# A nanobody against an actinomycete VOC domain-containing protein

Target, a VOC domain-containing protein from Actinomycetes: MIRLRDVTYLVRDHAEALEFFVDALGFAVRQDETFDGGWRRVVVGPPGGGTGLVLALADDGAPVGRQAGTDVAFFLETDDFAAQHERMLRHGVHFREEPRREPYGTVAIFEDLYGGAWDLIEPPSA

Starting nanobody, numbered sequentially along the chain: QVQLQESGGGTVQPGGSLKLSCSAAPESGIIINSMGWFRQAPGQEREFVAGIYRLGGRTYYADSVKGRFTISRDNAMNAVYLQMNSVKAEDTAVYYCAAQLRFRSVRRIEGYQYWGQGTQVTVSS

Folding the sequences together gives this model.
Amino acid sequence: MIRLRDVTYLVRDHAEALEFFVDALGFAVRQDETFDGGWRRVVVGPPGGGTGLVLALADDGAPVGRQAGTDVAFFLETDDFAAQHERMLRHGVHFREEPRREPYGTVAIFEDLYGGAWDLIEPPSA
Amino acid sequence: QVQLQESGGGTVQPGGSLKLSCSAAPESGIIINSMGWFRQAPGQEREFVAGIYRLGGRTYYADSVKGRFTISRDNAMNAVYLQMNSVKAEDTAVYYCAAQLRFRSVRRIEGYQYWGQGTQVTVSS
């Protein structure tokens, strides 16, 4: 059995990114350690488990907020779209659209703190 | 829309202090999610100084001003302030207040949709 453990999410500043992911999205901090030389390893992810994000400080030329170009880069699943959507709106998260009902669930595209595109998806019941 | 007005600029001696204020007047139903201070010296690009989000209470600073400047706000985000201590000649600039409605990095100028007209700060001996 193999499992995708973490993916890299490029950031300019750990503190500001943590405010977005933890406060606005409700992620948990899974790891936050500082090593010799000042290297800091920060990993966040949904509190229920699953693939996490390694928040990696990026060089000046790196594609922060553009890791999939202009496409949707990440897909966040929720079991309660209304509650998650309301939380994110309360924190100022921008949704590009009103929620849509599709055969694969309720969805809406939102933007992260760097303008990167994400899907919020609630799969259909049963 | 959001109307922003800076005040408190002026001349100050090196090592001195100055407090800038920015009043925010958003139209009904508009919620400002973050505000920041930027500055522009002659011949230079406008650069980030300090920023603060509506929720969370954390403050963010450019490396060049850390430990010397403090950003603060009122609870309703109707005003934001910049306390400038231990000022240096390099702090001479026009200081701009800015606001953004979306959760965006406070450090990135591109996210700010609303700007004040600026207030001059001159550090001279």

All structures and effects described here came from computational prediction rather than measurement.

## CDR2 and the middle of CDR3

The first candidate combined Tyr53Lys in CDR2 with Arg108Gln in CDR3, and the predicted outcome was no real change in binding. Lys53 still lay against target Glu19 but lost the tyrosine's hydrogen bond and packing with Glu16. Gln108 removed a positive charge near target Arg12 and rested on Tyr114. These effects may have cancelled, and the starting design remained the incumbent.

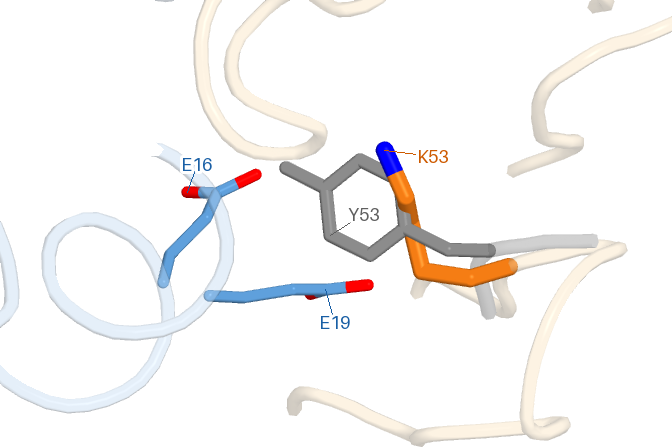
Tyr53Lys beside target Glu16 and Glu19, with the old side chain gray, the new one orange and target residues blue. Here and below, any dashes link polar atoms that lie close in one sampled model; some don't hold up in repeat predictions, and the text doesn't count them.

For the Arg102Leu and Phe103Thr variant, predicted affinity fell sharply. In the incumbent, Arg102 hydrogen-bonded to target His94 and formed a salt bridge with Glu111, while Phe103 nestled among target Glu19, Phe20, Ala24 and Leu113. The variant could not be placed reliably, so its contacts were unknown.

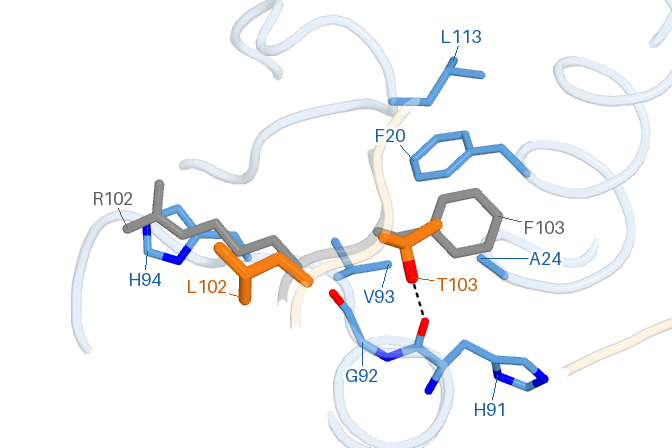
Phe103Thr and Arg102Leu with target Phe20, Ala24, His94 and Leu113.

Tyr53His with Arg102Glu left modelled binding essentially unaltered, and the incumbent stayed. His53 reproduced the tyrosine's contacts with target Glu16 and Glu19. Glu102 gave up the salt bridge to target Glu111 but still packed and hydrogen-bonded with His94, suggesting that positive charge was dispensable here.

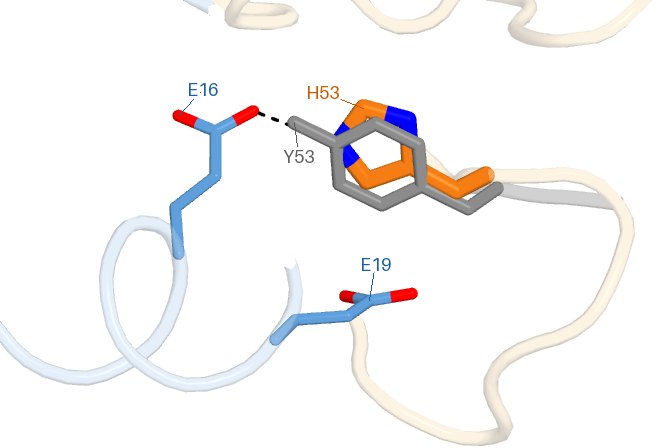
Tyr53His beside target Glu16 and Glu19.

Arg102Glu paired with Phe103Gly was a large predicted loss for binding. No dependable pose emerged. Since Glu102 had just been tolerated, albeit alongside His53, the likelier cause was removing the phenyl ring from its largely hydrophobic pocket.

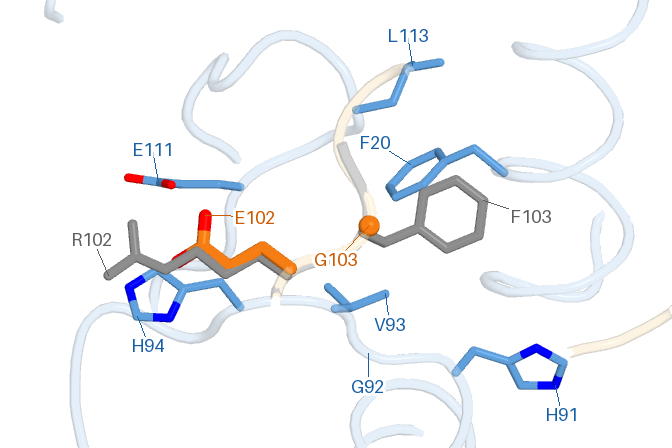
Phe103Gly and Arg102Glu near target Phe20, His94, Glu111 and Leu113, with the variant laid onto the earlier design's pose.

Between the incumbent and the Tyr53Ile and Arg104Asn variant, the better predicted binder was the incumbent, by far. Isoleucine could not supply Tyr53's hydrogen bond to target Glu16, and asparagine lacked the reach and charge with which Arg104 engaged target Glu111. With the pose again uncertain, blame could not be divided.

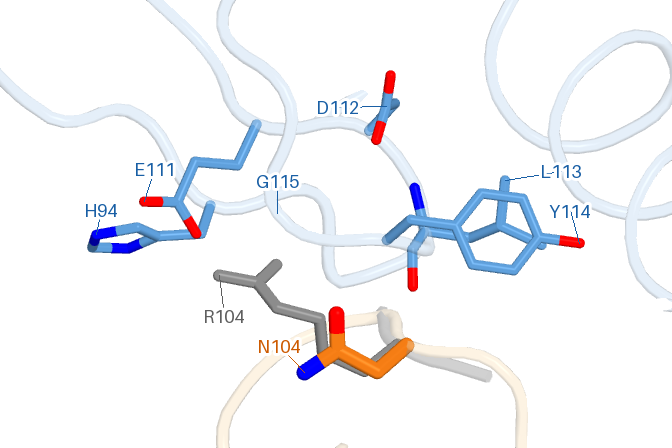
Arg104Asn near target His94, Glu111, Asp112 and Leu113.

## CDR3 against target His94 and Asp13

The Arg102Tyr and Val106Leu variant was expected to gain affinity, and it became the incumbent. Tyr102 packed on target His94 without the arginine's hydrogen bond or salt bridge, and Leu106 kept the backbone hydrogen bond to target Glu16. Binder Leu55 also reached target Arg90. An aromatic ring plausibly suited the histidine, though neither replacement was tested alone.

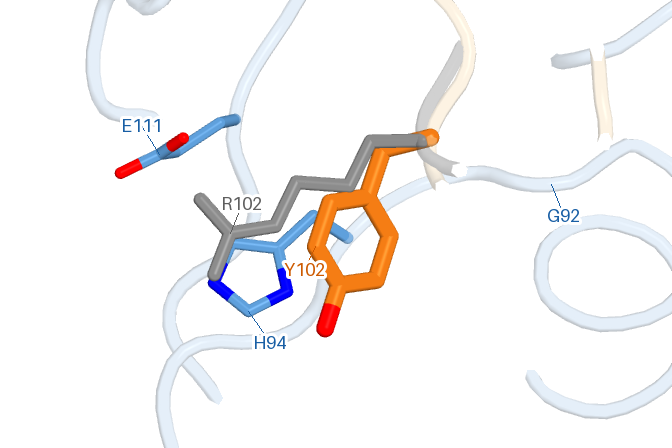
Arg102Tyr with target Gly92, His94 and Glu111.

The computed outcome of Ser34Ala with Arg107Tyr was a gain in binding, and both were carried forward. Position 34, in CDR1, made no lasting target contact in either form. Tyr107 exchanged a salt bridge with target Asp13 for a hydrogen bond and packed across both Asp13 and Glu16. That broader coverage may have helped, although an indirect contribution from Ala34 remained possible.

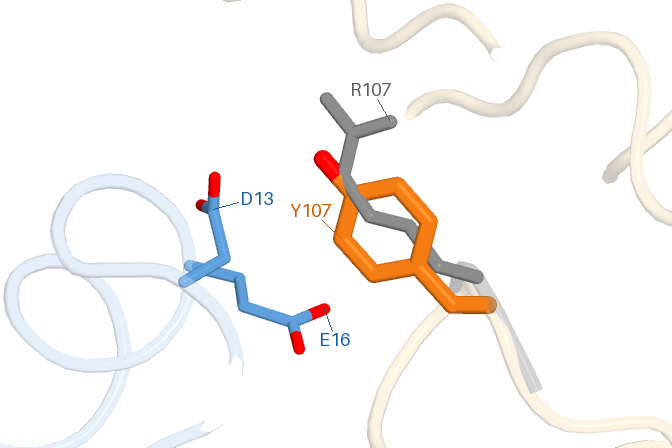
Arg107Tyr beside target Asp13 and Glu16.

## The acidic helix and the Glu111 strand

For the Tyr60His and Tyr102Asn variant, predicted affinity dropped far below the incumbent's. His60, in CDR2, kept a hydrogen bond to target Glu19 but lost packing on it, along with hydrogen bonds to the backbone of Ala15 and Glu16. Asn102 still touched target His94. Both smaller side chains presumably covered their partners less well.

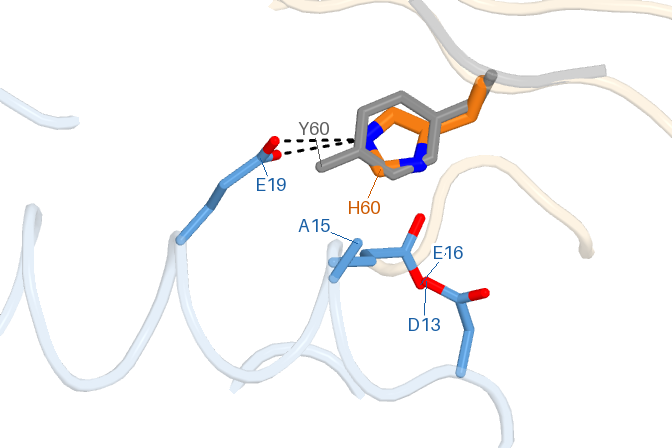
Tyr60His with target Asp13, Ala15, Glu16 and Glu19.

Phe103Tyr with Arg104Leu greatly reduced modelled binding. Tyr103 kept the backbone hydrogen bond to target Gly92 but shifted from Glu19 and Leu113 toward His91, perhaps to accommodate its hydroxyl. Leu104 only grazed the target, forfeiting the arginine's salt bridge to Glu111 and hydrogen bond to the Asp112 backbone.

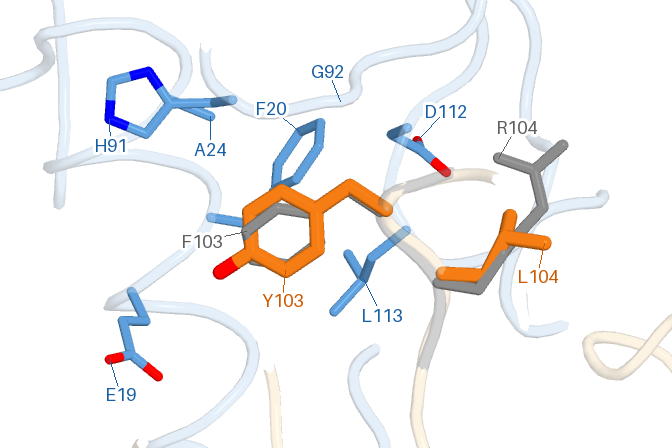
Phe103Tyr and Arg104Leu with target Phe20, Ala24, His91, Asp112 and Leu113.

Arg58Asp with Tyr107Lys was a heavy loss for predicted binding. Arg58 had rested on target Ala15, whereas Asp58 put a negative charge near Glu19, where repulsion was likely. Lys107 restored a salt bridge to target Asp13 but lost the ring's packing, another hint that charge pairing alone was worth less there.

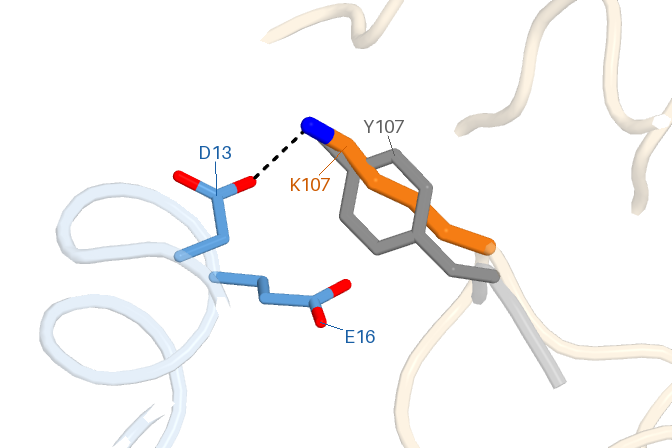
Tyr107Lys beside target Asp13 and Glu16.

Set against the Leu106Tyr and Arg108Lys variant, the incumbent was much the better predicted binder. Lys108 lost only a glancing contact with target Tyr114. Tyr106 kept its backbone hydrogen bond and now packed on target Glu16, while binder Tyr53 lost its hold on that glutamate. The new ring may have crowded it out.

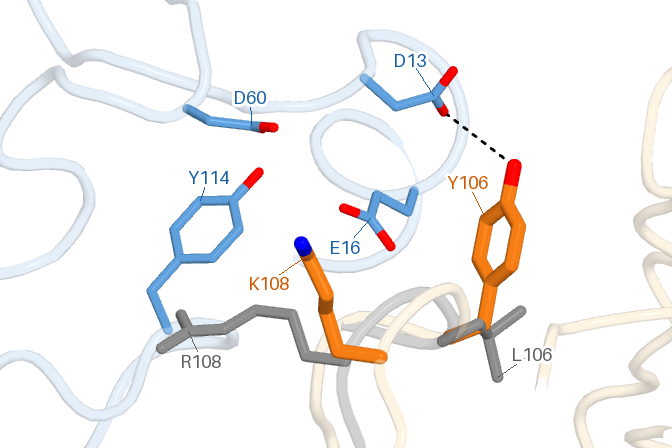
Leu106Tyr and Arg108Lys with target Asp13, Glu16, Asp60 and Tyr114.

The Tyr60Leu and Arg104Asp variant was expected to lose affinity, though less severely. Leu60 packed on target Asp13 and Glu16 but made none of the tyrosine's hydrogen bonds, and Asp104 no longer engaged target Glu111. New backbone hydrogen bonds from binder Gly56 and Arg58 to target Glu19 perhaps softened the loss.

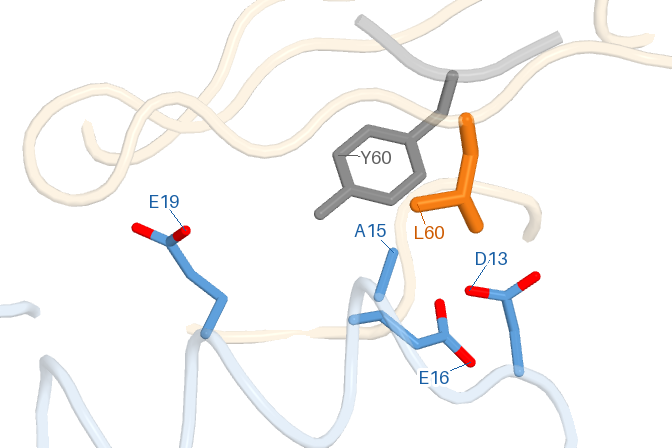
Tyr60Leu with target Asp13, Ala15, Glu16 and Glu19.

The predicted outcome of Phe103Trp with Leu106Phe was a large loss of binding. Trp103 stayed in the pocket but traded target Leu113 for His91, and Phe106 lost the backbone hydrogen bond to target Glu16. Binder Tyr53 came away from Glu16 and Glu19, echoing the earlier disturbance with a ring at 106.

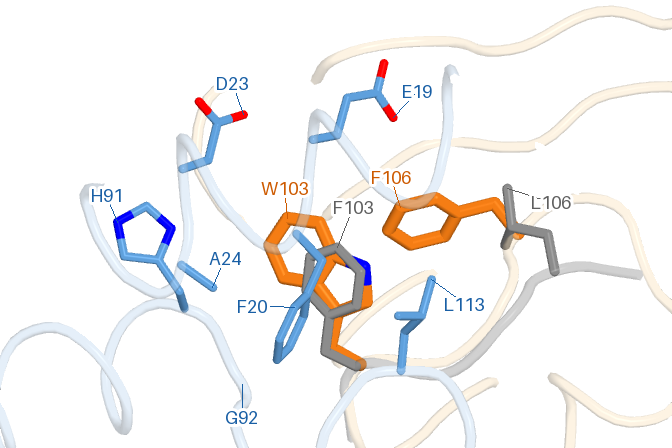
Phe103Trp and Leu106Phe with target Glu19, Phe20, Ala24, His91 and Leu113.

## The surface around target His94

For the Gln100Gly and Arg104Tyr variant, predicted affinity rose, making it the incumbent. Tyr104 gave up the salt bridge but hydrogen-bonded to target Glu111 and His94 and packed on His94 and Leu113, which binder Phe103 no longer touched. Unlike asparagine, leucine or aspartate, tyrosine apparently offered both reach and a polar tip. Position 100 had no stable target contact before or after, but glycine could have helped by relaxing CDR3.

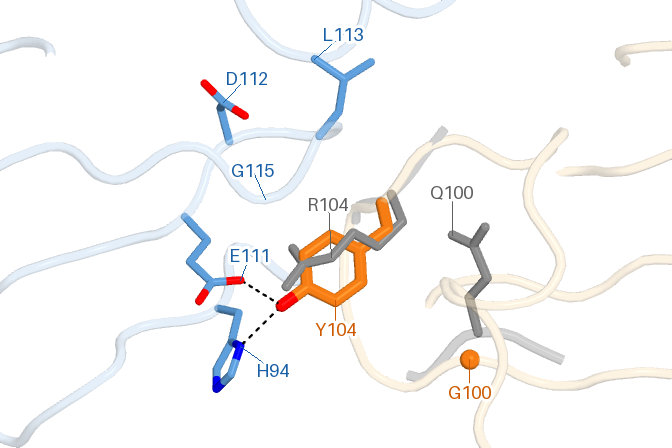
Arg104Tyr and Gln100Gly with target His94, Glu111, Asp112 and Leu113.

Arg54Gln with Tyr102Ser sharply reduced computed binding. Gln54 lost the hydrogen bond to the backbone of target Arg90, and Ser102 no longer reached target His94. The pose shifted and binder Tyr104 also left His94, suggesting that one or both original residues had steadied this edge.

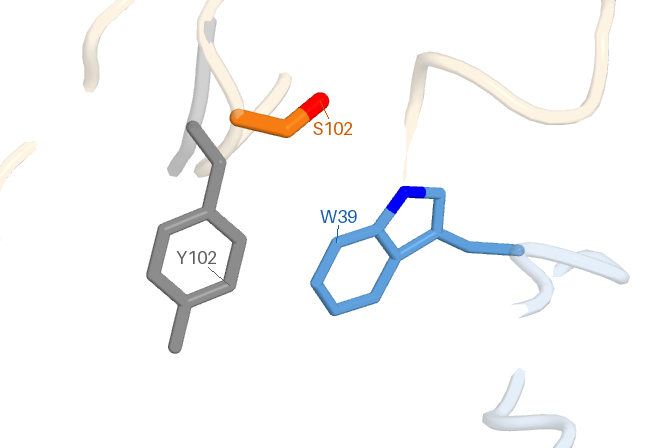
Tyr102Ser with target Trp39, with the old binder laid onto the new pose.

## What the target wants

The best design carried Ser34Ala, Gln100Gly, Arg102Tyr, Arg104Tyr, Val106Leu and Arg107Tyr. It had a confidently modelled interface and was predicted to bind far better than the start.

Final nanobody: QVQLQESGGGTVQPGGSLKLSCSAAPESGIIINAMGWFRQAPGQEREFVAGIYRLGGRTYYADSVKGRFTISRDNAMNAVYLQMNSVKAEDTAVYYCAAGLYFYSLYRIEGYQYWGQGTQVTVSS

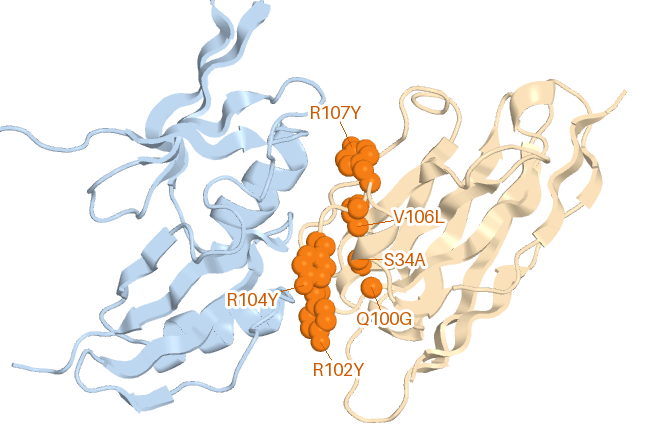
The final complex, with the target pale blue, the binder pale orange and side chains that differ from the start as orange spheres.

The predictions favored a CDR3 built around Phe103, seated against target Glu19, Phe20 and Ala24. Although much of this surface was acidic, they favored tyrosine over arginine at binder positions 102 and 104, against target His94 and Glu111, and at 107, against target Asp13 and Glu16. Leucine suited 106, and the untested Ser105 hydrogen-bonded to target Glu16 and the Leu113 backbone.

In CDR2, the predictions favored keeping Tyr60 on the acidic helix, Arg54 by target Arg90 and Arg58 by target Asp23, with some latitude at 53. They disfavored smaller or larger residues at 103, short side chains at 104, rings at 106 and negative charge at 58. Every replacement came with a partner, so each single-position preference remained an inference.